# Side-chain swaps in an antibody Fv against the collagen VIII C1q domain

The target was the C1q domain of the rabbit collagen alpha-1(VIII) chain: PAYEMPAFTAELTAPFPPVGAPIKFDRLLYNGRQNYNPQTGIFTCEVPGVYYFAYHVHCKGGNVWVALFKNNEPVMYTYDEYKKGFLDQASGSAVLLLRPGDRVFLQMPSEQAAGLYAGQYVHSSFSGYLLYPM

The starting Fv was: VH: EVQLVQSGAEVKKPGSSVKVSCKASGGIIRRYATSWVRQAPGQGLEWMGGIIVILDKTNYAQKFQGRVTITADESTSTAYMELSSLRSEDTAVYYCARGKLFPITPPIWGQGTLVTVSS VL: NFMLTQPHSVSESPGKTVTISCTRSSGSIGRNSVYWYQQRPGSAPTTVIYRNSNRPSGVPDRFSGSIDSSSNSASLTISGLKTEDEADYYCQSYDSSTKSDVFGGGTKLTVL

Structure prediction before any mutation:
């Protein structure tokens, strides 16, 4: 088998995941080196280096507030206001320097903004890949 | 550990306003969602509104829309609830409650503030 | 808009187990986390369960919370009842459509 680089894209299959825990994007499009765990929603760094992460979340049935975490620290926030009768998308991305064992995941911090939506033809997603090792 | 201390009891006349404060003993108000809940004598808990300072978001129960104003002062870690056009049925104990946002923690409650509206 | 319905009162003997229900009238109980508050007479509420089943530090492990999607309800279970558990209990959840917290009507627990 050829060398695989750390890279993944995962989609959310059910709407309205719970707040206060890593969001489990459970349908894999790709998961090189198996560093993303769809059962926990957590990317765990194996190869030290500089990584790119992106997420695209849909807002329906409530506001959406998500935070990108590196370990126990939120490093980026994205918010979208739900308007009744509308479906909307918000996204964020970040470049992060990671060491082996570092964890990266998305989490919703508030019951008041947990309208993260997923549907048959409307996909919310989380992706990441190694830019270069260090 | 954070504790919430509310302002003292008040006696008010119908038509006036009351402003109740809720101060944290050590928490940064931006990291908390703050809710205001009242309880009329012999009755259950009734949500009035809440604020998330970091999002600049305030929400009010429809019943109180137009009469209630919720604000926060970050320099003193104090949240305020002001209820205007008071009526006798506004006689209640007014509570604040706060839960941390990162990570989510169990809400803690202030001791309550009795507001009596005498006709 | 949904309501949370609790029984008005429940009673049980010391040492026994009681379960207090909290039924959501529309939409799934699993859509928003459920919180449980204990209020002793003359006192402010305190949190005994948050995010469905988590106990705050200092709450005895005889308190537990659960969700049942088939009955669209949450439950607070108190085992090994003690007289100090005599209190009013409220469930609470968030309604995304009205952007409001919703409280159940409260349940008076009597320990006989």
């Amino acid at each position: 088998p050829a060398y695989e680089m750390p890279a993944f894209t995962a989609e959310l299959t059910a709407p309205f995941p719970p707040v206060g825990a890593p969001i489990k994007f459970d349908r894999l499009l790709y998961n090189g080196r198996q560093n993303y765990n769809p059962q926990t929603g957590i990317f765990t760094c194996e190869v030290p280096g500089v990584y790119y992460f992106a997420y695209h979340v849909h807002c329906k049935g409530g506001n959406v507030w998500v935070a990108l975490f590196k370990n126990n620290e939120p490093v980026m926030y994205t918010y979208d206001e739900y308007k009744k009768g509308f479906l909307d998308q918000a996204s964020g991305s970040a470049v992060l320097l990671l060491r082996p064992g570092d964890r990266v995941f998305l989490q919703m911090p508030s019951e008041q903004a947990a309208g993260l939506y997923a549907g048959q033809y409307v996909h919310s997603s989380f992706s990441g890949y190694l830019l270069y090792p260090m | 550990e954070v504790q919430l201390v509310q302002s003292g009891a008040e006696v008010k006349k119908p038509g006036s306003s009351v402003k109740v404060s809720c101060k944290a003993s050590g928490g940064i108000i931006r990291r908390y969602a703050t809710s205001w809940v009242r309880q009329a004598p012999g009755q259950g808990l009734e949500w009035m509104g809440g604020i998330i300072v970091i999002l600049d978001k305030t929400n009010y129960a429809q019943k109180f829309q137009g009469r209630v104003t919720i604000t926060a002062d970050e320099s003193t870690s104090t949240a305020y609830m002001e209820l205007s056009s008071l009526r006798s049925e506004d006689t209640a104990v007014y509570y604040c409650a706060r839960g941390k946002l990162f990570p989510i923690t169990p809400p803690i409650w202030g001791q309550g503030t009795l507001v009596t509206v005498s006709s | 808009n949904f309501m949370l319905t609790q029984p008005h009162s429940v009673s049980e003997s010391p040492g026994k187990t009681v379960t207090i229900s909290c039924t959501r009238s529309s939409g799934s109980i699993g859509r928003n986390s459920v919180y449980w508050y204990q209020q002793r007479p003359g006192s402010a509420p305190t949190t005994v369960i948050y995010r469905n089943s988590n106990r705050p530090s200092g709450v005895p492990d005889r308190f537990s919370g659960s969700i049942d999607s088939s009955s669209n309800s949450a439950s607070l279970t108190i085992s090994g009842l003690k007289t100090e558990d005599e209190a009013d209990y409220y469930c609470q959840s968030y309604d995304s459509s009205t952007k409001s917290d919703v409280f159940g009507g409260g349940t008076k627990l009597t320990v006989l």

The site combined a largely aromatic strand surface (W65, F69, P74, Y77, Y79) with loops bearing F16, V19, G61, E81, P109, E111 and Q112. VH covered the aromatic surface, while VL made mostly polar contacts with the loops.

All structures and outcomes here were computed, and none was measured at the bench. Antibody residues are marked VH or VL and numbered sequentially along each chain; unmarked residues belong to the target.

## Trial 1

VH I104A + VL K99S shortened an isoleucine lying against V19, G20 and P109 and a lysine paired with E81. The variant ranked below the parent sequence, the best design so far, for predicted binding. The alanine held no contact and the serine only grazed N63, so either loss could have mattered.

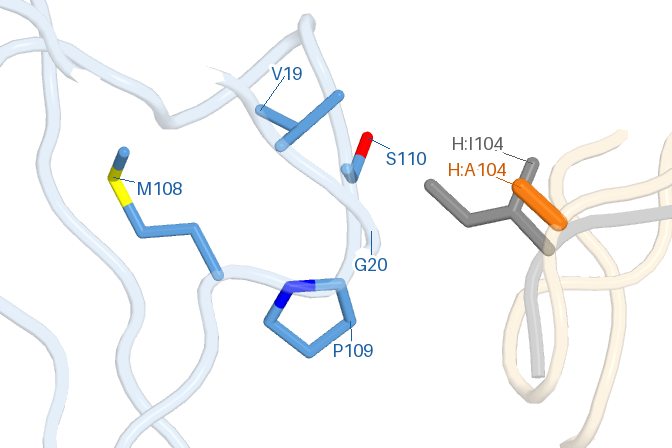
VH I104A is shown near V19, G20 and P109, with the old side chain gray, the new one orange and target residues blue. The close-ups each come from a single predicted structure, whose polar contacts are dashed; the description keeps to bonds found in a majority of the models.

## Trial 2

VH L55I + VL D101Y changed a leucine on W65 and Y79 and an aspartate with no lasting contact. Predicted binding was superior, and both swaps entered the parent sequence. The isoleucine kept both aromatic partners, the tyrosine settled against Q112, and VL K99 picked up N63. Added packing and less negative charge facing an acidic site plausibly helped, though neither swap was tested alone.

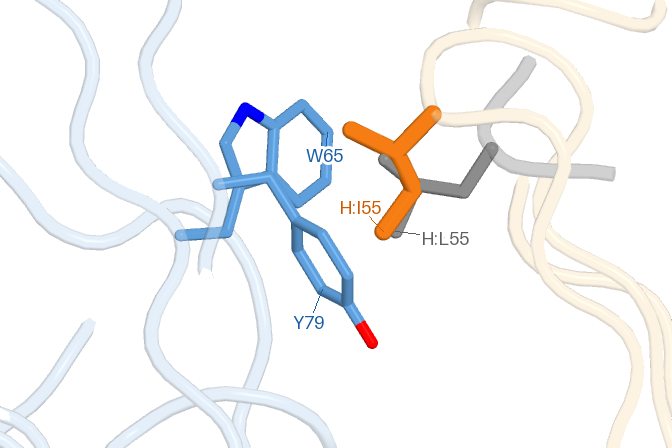
VH L55I is shown beside W65 and Y79.

## Trial 3

VL N32H + VL R51H replaced an asparagine that grazed E111 and an arginine hydrogen-bonded to the V19 backbone. Computationally, the variant bound comparably to the parent sequence and was not kept. VL H32 hydrogen-bonded to E111, and VL H51 kept the backbone bond while resting on V19. Packing lost elsewhere, at Y79 and N63, may have offset the gains.

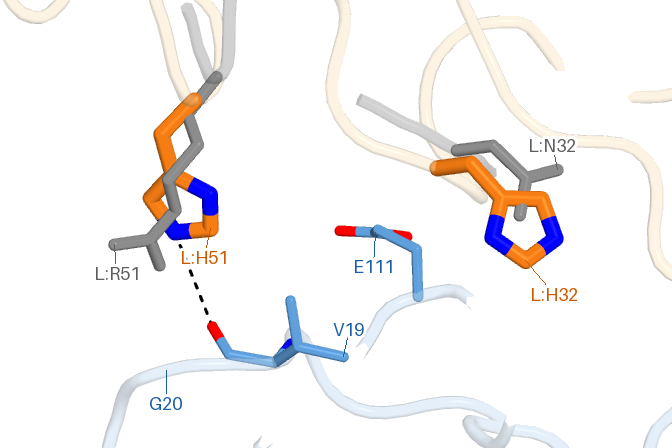
VL N32H + VL R51H is shown with V19, G20 and E111.

## Trial 4

VH I52M + VL K99E altered an isoleucine on W65 and Q112 and the lysine engaging N63, E81 and the Y82 backbone. Modelled binding was about unchanged, so the parent sequence stood. The methionine additionally reached S110, while the glutamate kept a bond to N63 but sat near the like-charged E81. New contacts, including a VH R31 salt bridge to E73, may have balanced that repulsion.

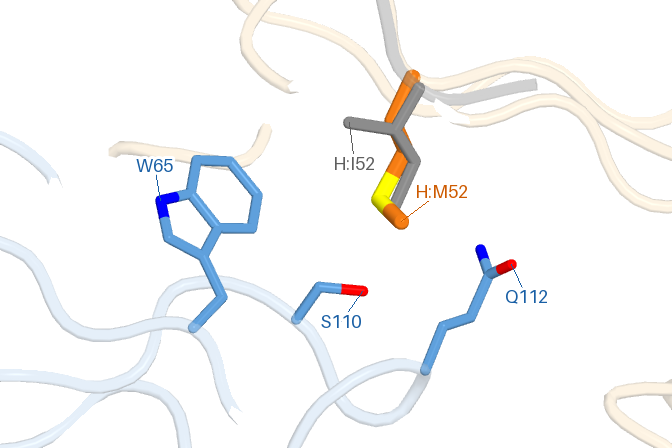
VH I52M is shown with W65, S110 and Q112.

## Trial 5

VH R31K + VL N32K exchanged an arginine with no steady partner and the asparagine at the edge of E111. The variant would be expected to bind more weakly, and it was dropped. Neither lysine engaged the target, and contacts with V19, N63 and Y79 slipped while others formed. Positive charge near E111 was apparently not enough, though the cause of the decline was unclear.

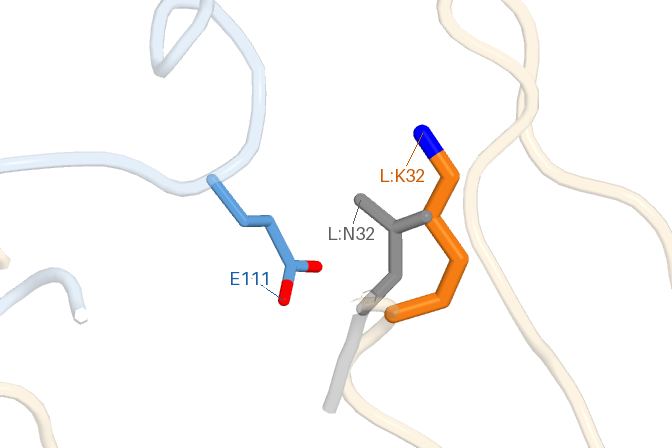
VL N32K is shown with E111.

## Trial 6

VH I52M + VL S96N changed the isoleucine on W65 and Q112 and a serine brushing G61 and G62. The model suggested slightly higher affinity, and both swaps were carried forward. The methionine again added S110, and the asparagine rested against G62. A closer fit to these loops probably explained the small gain.

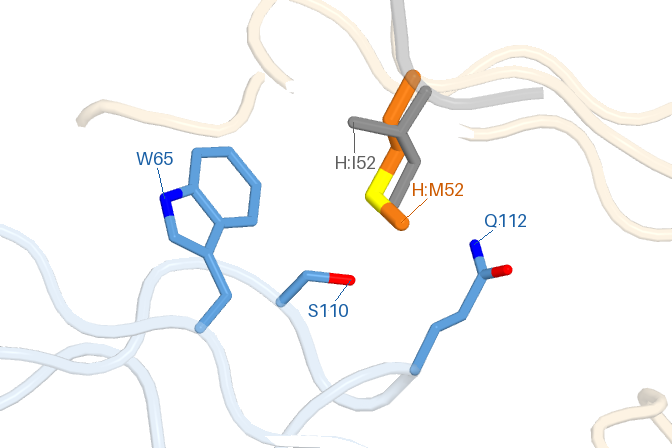
VH I52M is shown among W65, S110 and Q112.

## Trial 7

VH P103R + VL K99E replaced a noncontacting proline and the lysine bound to N63, E81 and Y82. The variant ranked about level for predicted binding and was set aside. The arginine found no partner, but the VH F102 backbone bonded to Q107 and P109, and VL R51 paired with E111. These gains may have compensated for placing a glutamate beside E81.

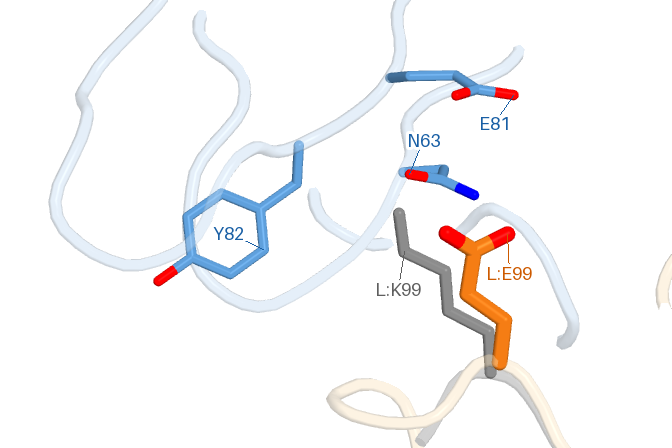
VL K99E is shown with N63, E81 and Y82.

## Trial 8

VL R31W + VL K99N changed an arginine that lay on F16 and bonded to the G61 backbone, along with the lysine paired with E81. Predicted binding was inferior, so neither swap was kept. The tryptophan made no stable contact, the asparagine held only N63, and VH F102 left P74 and Y77. Tryptophan probably could not reproduce arginine's combination of flexible reach and hydrogen bonding.

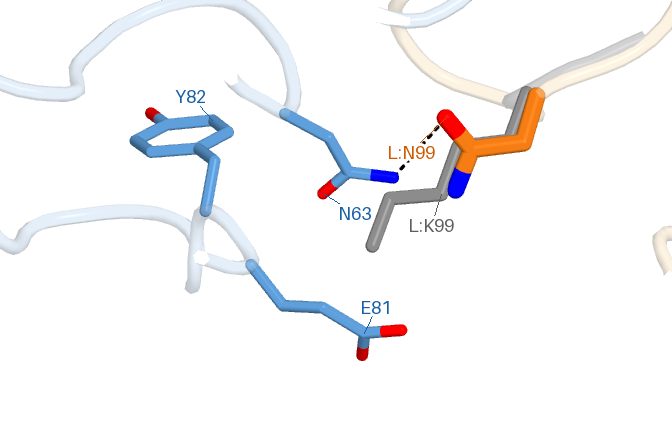
VL K99N is shown with N63, E81 and Y82.

## Trial 9

VH G99P + VL K99D replaced a noncontacting glycine and, again, the lysine on N63, E81 and Y82. Computed binding was comparable, and the parent sequence stayed. The proline made no lasting contact, and the aspartate bonded to N63 close to E81. Extra contacts at P109, G20 and E111 perhaps made up for the lost salt bridge.

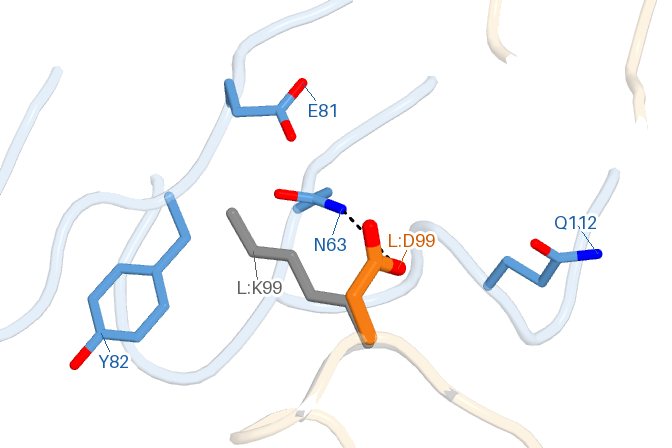
VL K99D is shown with N63, E81, Y82 and Q112.

## Trial 10

VH I28P + VH P103R changed two residues with no steady hold on the target. The pair slightly strengthened predicted binding and joined the parent sequence. Neither new residue engaged the target directly. As in trial 7, which shared VH P103R, VH F102 left W65 and gained a backbone bond to P109, while VL R51 paired with E111. The benefit was probably indirect, through loop shape.

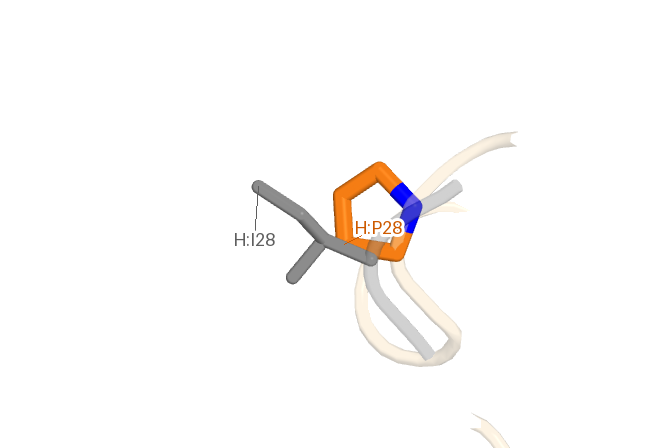
VH I28P is shown, with no target residue close enough to draw.

## Trial 11

VH I104V + VL Y94R altered the isoleucine on V19 and a tyrosine that lay against Q112 and bonded to its backbone. Weaker binding would be expected of this variant, which was discarded. Both replacements kept those contacts, so they offered no direct explanation. Packing lost elsewhere, at P74, S110 and E111, suggested a disturbed fit among their neighbours.

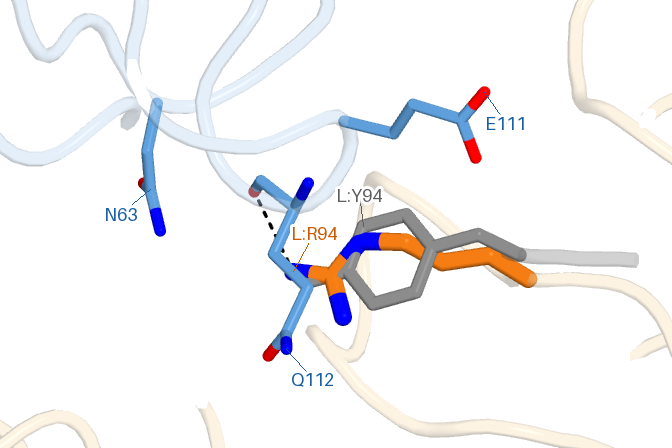
VL Y94R is shown with N63, E111 and Q112.

## Trial 12

VH F102W + VL R51Q changed the phenylalanine seated among A67, F69, P74, Y77 and P109 and the arginine linking V19 and E111. The model left affinity about where it was, and the pair was not adopted. The tryptophan added W65, M108 and a backbone bond to Q107, while the glutamine made only a hydrogen bond to E111. Broader packing may have cancelled a weaker polar grip.

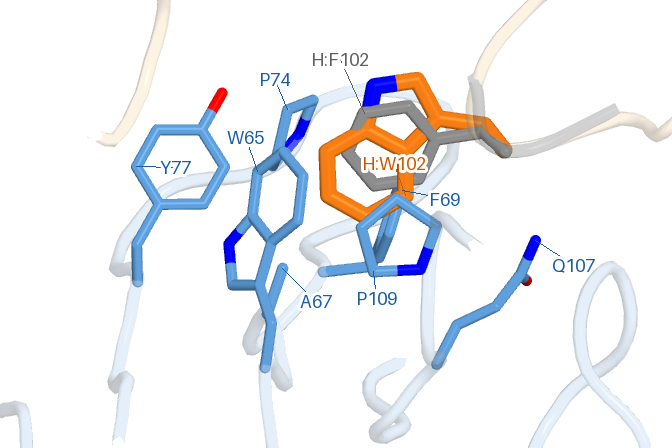
VH F102W is shown with W65, A67, F69, P74, Y77, Q107 and P109.

## Trial 13

VH L101I + VL Y94L replaced a leucine touching W65, P109 and S110 and the tyrosine on Q112. The variant ranked lower for predicted binding and was dropped. VH I101 no longer reached S110, and VL L94 touched Q112 without the backbone bond. Hydrophobicity alone seemed insufficient, with branching or the missing hydroxyl possibly responsible.

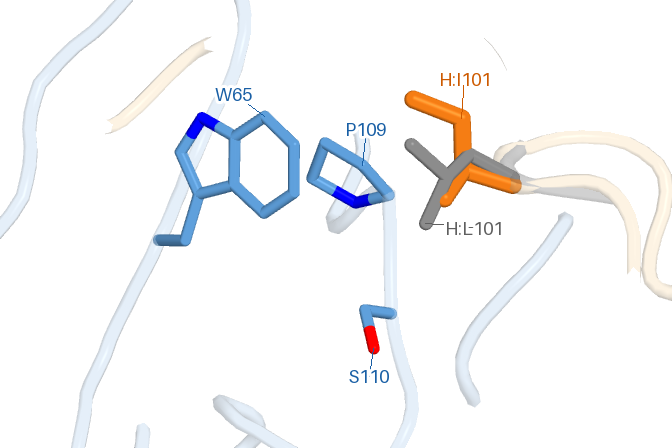
VH L101I is shown with W65, P109 and S110.

## Trial 14

VH I55D + VL R31F exchanged the isoleucine on W65 and Y79 and the arginine on F16 and G61. Predicted binding was far inferior, and the parent sequence was retained. Neither new residue held a contact, and VH K57 lost both Y79 and its salt bridge to E81. Aspartate is costly to bury against aromatic rings, and phenylalanine's side chain cannot donate a hydrogen bond, so two anchors probably failed together.

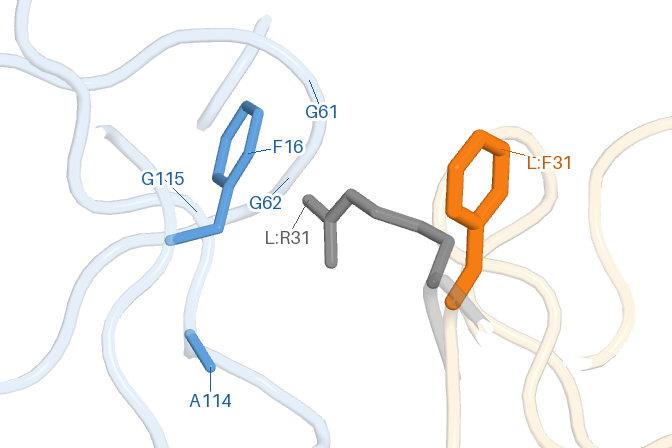
VL R31F is shown with F16, G61, G62, A114 and G115.

## Trial 15

VH M52N + VL R51L changed the methionine on W65 and Q112 and the arginine bound to V19 and E111. Computationally, the variant bound less favorably and was not kept. The asparagine only skimmed W65, the leucine scarcely reached V19 and E111, and VL S33 lost its bond to E111. Each swap seemed mismatched, one putting an amide at a packing position and the other a hydrocarbon at a polar one.

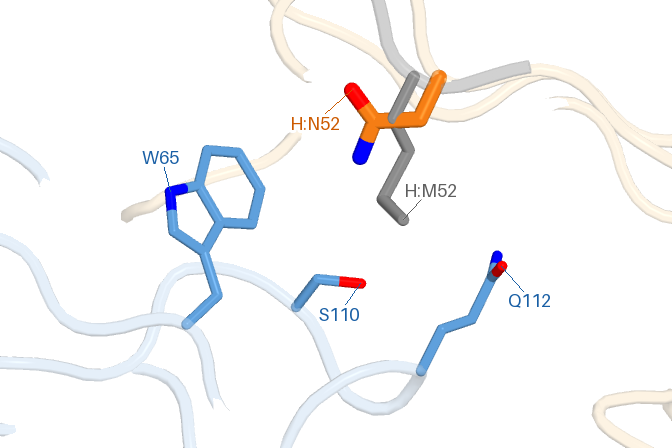
VH M52N is shown with W65, S110 and Q112.

## Trial 16

VL N96S + VL K99D reverted the asparagine on G62 and replaced the lysine on N63, E81 and Y82. The swaps left modelled binding much as it was and were set aside. The serine made only glancing contacts, and the aspartate bonded to N63 near E81. New VH hydrogen bonds to Y79 and Q112 may have compensated, or the lysine's salt bridge may have been worth little.

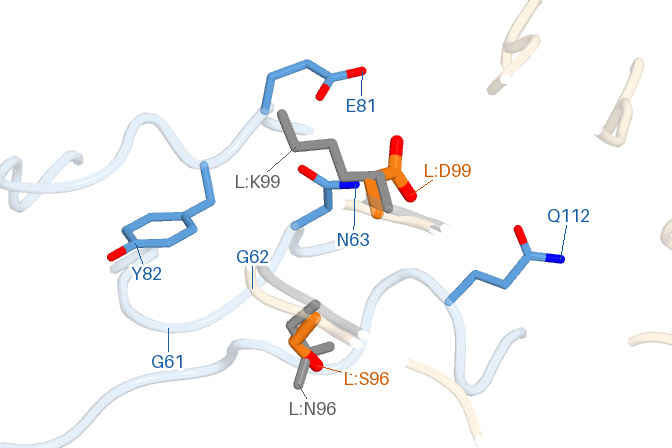
VL N96S + VL K99D is shown with G61, G62, N63, E81 and Y82.

## Trial 17

VH I55E + VH K57F altered the isoleucine on W65 and Y79 and a lysine that lay along Y79 and paired with E81. One would expect looser binding from this variant, so the parent sequence stood. The phenylalanine kept Y79 without the salt bridge, and the glutamate found no partner. As in trial 14, an acid appeared ill-suited to this aromatic patch, although both variants also lost that bridge.

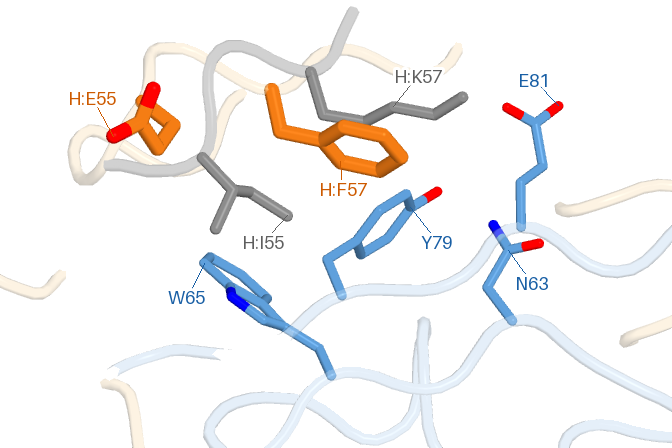
VH I55E + VH K57F is shown with N63, W65, Y79 and E81.

## Trial 18

VH I55L + VL K99N reverted the isoleucine on W65 and Y79 and shortened the lysine reaching N63, E81 and Y82. The model suggested similar affinity, and neither swap was adopted. The leucine kept both aromatic contacts, while the asparagine merely brushed N63. Either aliphatic isomer apparently served, and the lysine again looked dispensable.

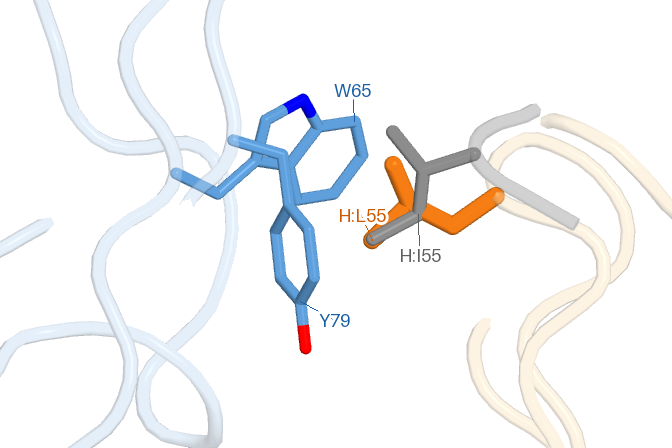
VH I55L is shown with W65 and Y79.

## Trial 19

VL R31W + VL S33R replaced the arginine on F16 and G61 and a serine hydrogen-bonded to E111. The variant probably ranked lower for predicted binding and was not kept. The tryptophan again failed to engage, and VL R33 lay against E111 without forming a salt bridge. Added bulk seemed a poor trade for two well-placed hydrogen bonds.

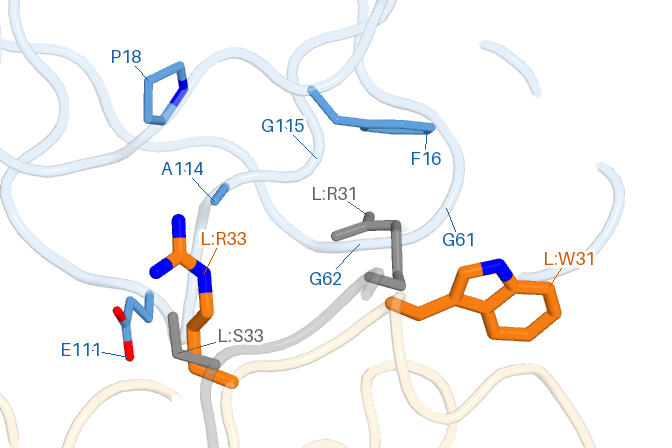
VL R31W + VL S33R is shown with F16, P18, G61, G62 and E111.

## The final design and what the target wants

The best design was the one from trial 10: VH: EVQLVQSGAEVKKPGSSVKVSCKASGGPIRRYATSWVRQAPGQGLEWMGGIMVIIDKTNYAQKFQGRVTITADESTSTAYMELSSLRSEDTAVYYCARGKLFRITPPIWGQGTLVTVSS VL: NFMLTQPHSVSESPGKTVTISCTRSSGSIGRNSVYWYQQRPGSAPTTVIYRNSNRPSGVPDRFSGSIDSSSNSASLTISGLKTEDEADYYCQSYDNSTKSYVFGGGTKLTVL

It carried VH I28P + VH I52M + VH L55I + VH P103R + VL S96N + VL D101Y. Its predicted binding was far better than the starting design's, and its interface was modelled with confidence.

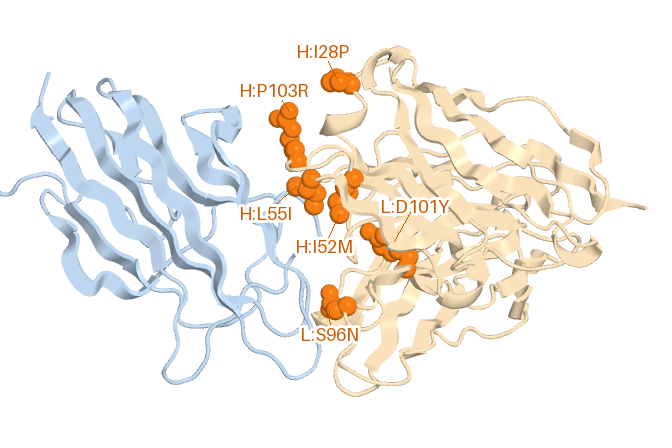
The final complex is shown with the target pale blue, the binder pale orange and side chains that differ from the start as orange spheres.

Because every swap came paired, preferences at single positions remained inferences. On the aromatic surface, the predictions favored hydrophobic side chains: methionine or isoleucine at VH 52, isoleucine or leucine at VH 55, leucine at VH 101, and phenylalanine or tryptophan at VH 102. VH I54, never varied, also covered this patch. VH I104 on V19 and VH K57 on Y79 and E81 seemed worth keeping.

Along the target's loops, the predictions favored side chains able to hydrogen-bond as well as pack. These were VL R31 for F16 and G61, VL S33 and VL Y35 for E111, a donor such as arginine at VL 51, VL N96 against G62, and VL Y94 and VL Y101 around Q112. VL 99 tolerated even charge reversal, so its salt bridge appeared to matter less than it looked.

The predictions disfavored variants with acids at VH 55, aromatics at VL 31, a lysine at VL 32, smaller side chains at VH 104, a replaced VL Y94, or asparagine at VH 52 together with leucine at VL 51. Overall, they favored close hydrophobic cover over W65 and its neighbours, bordered by hydrogen bonds to E111 and the loop backbones.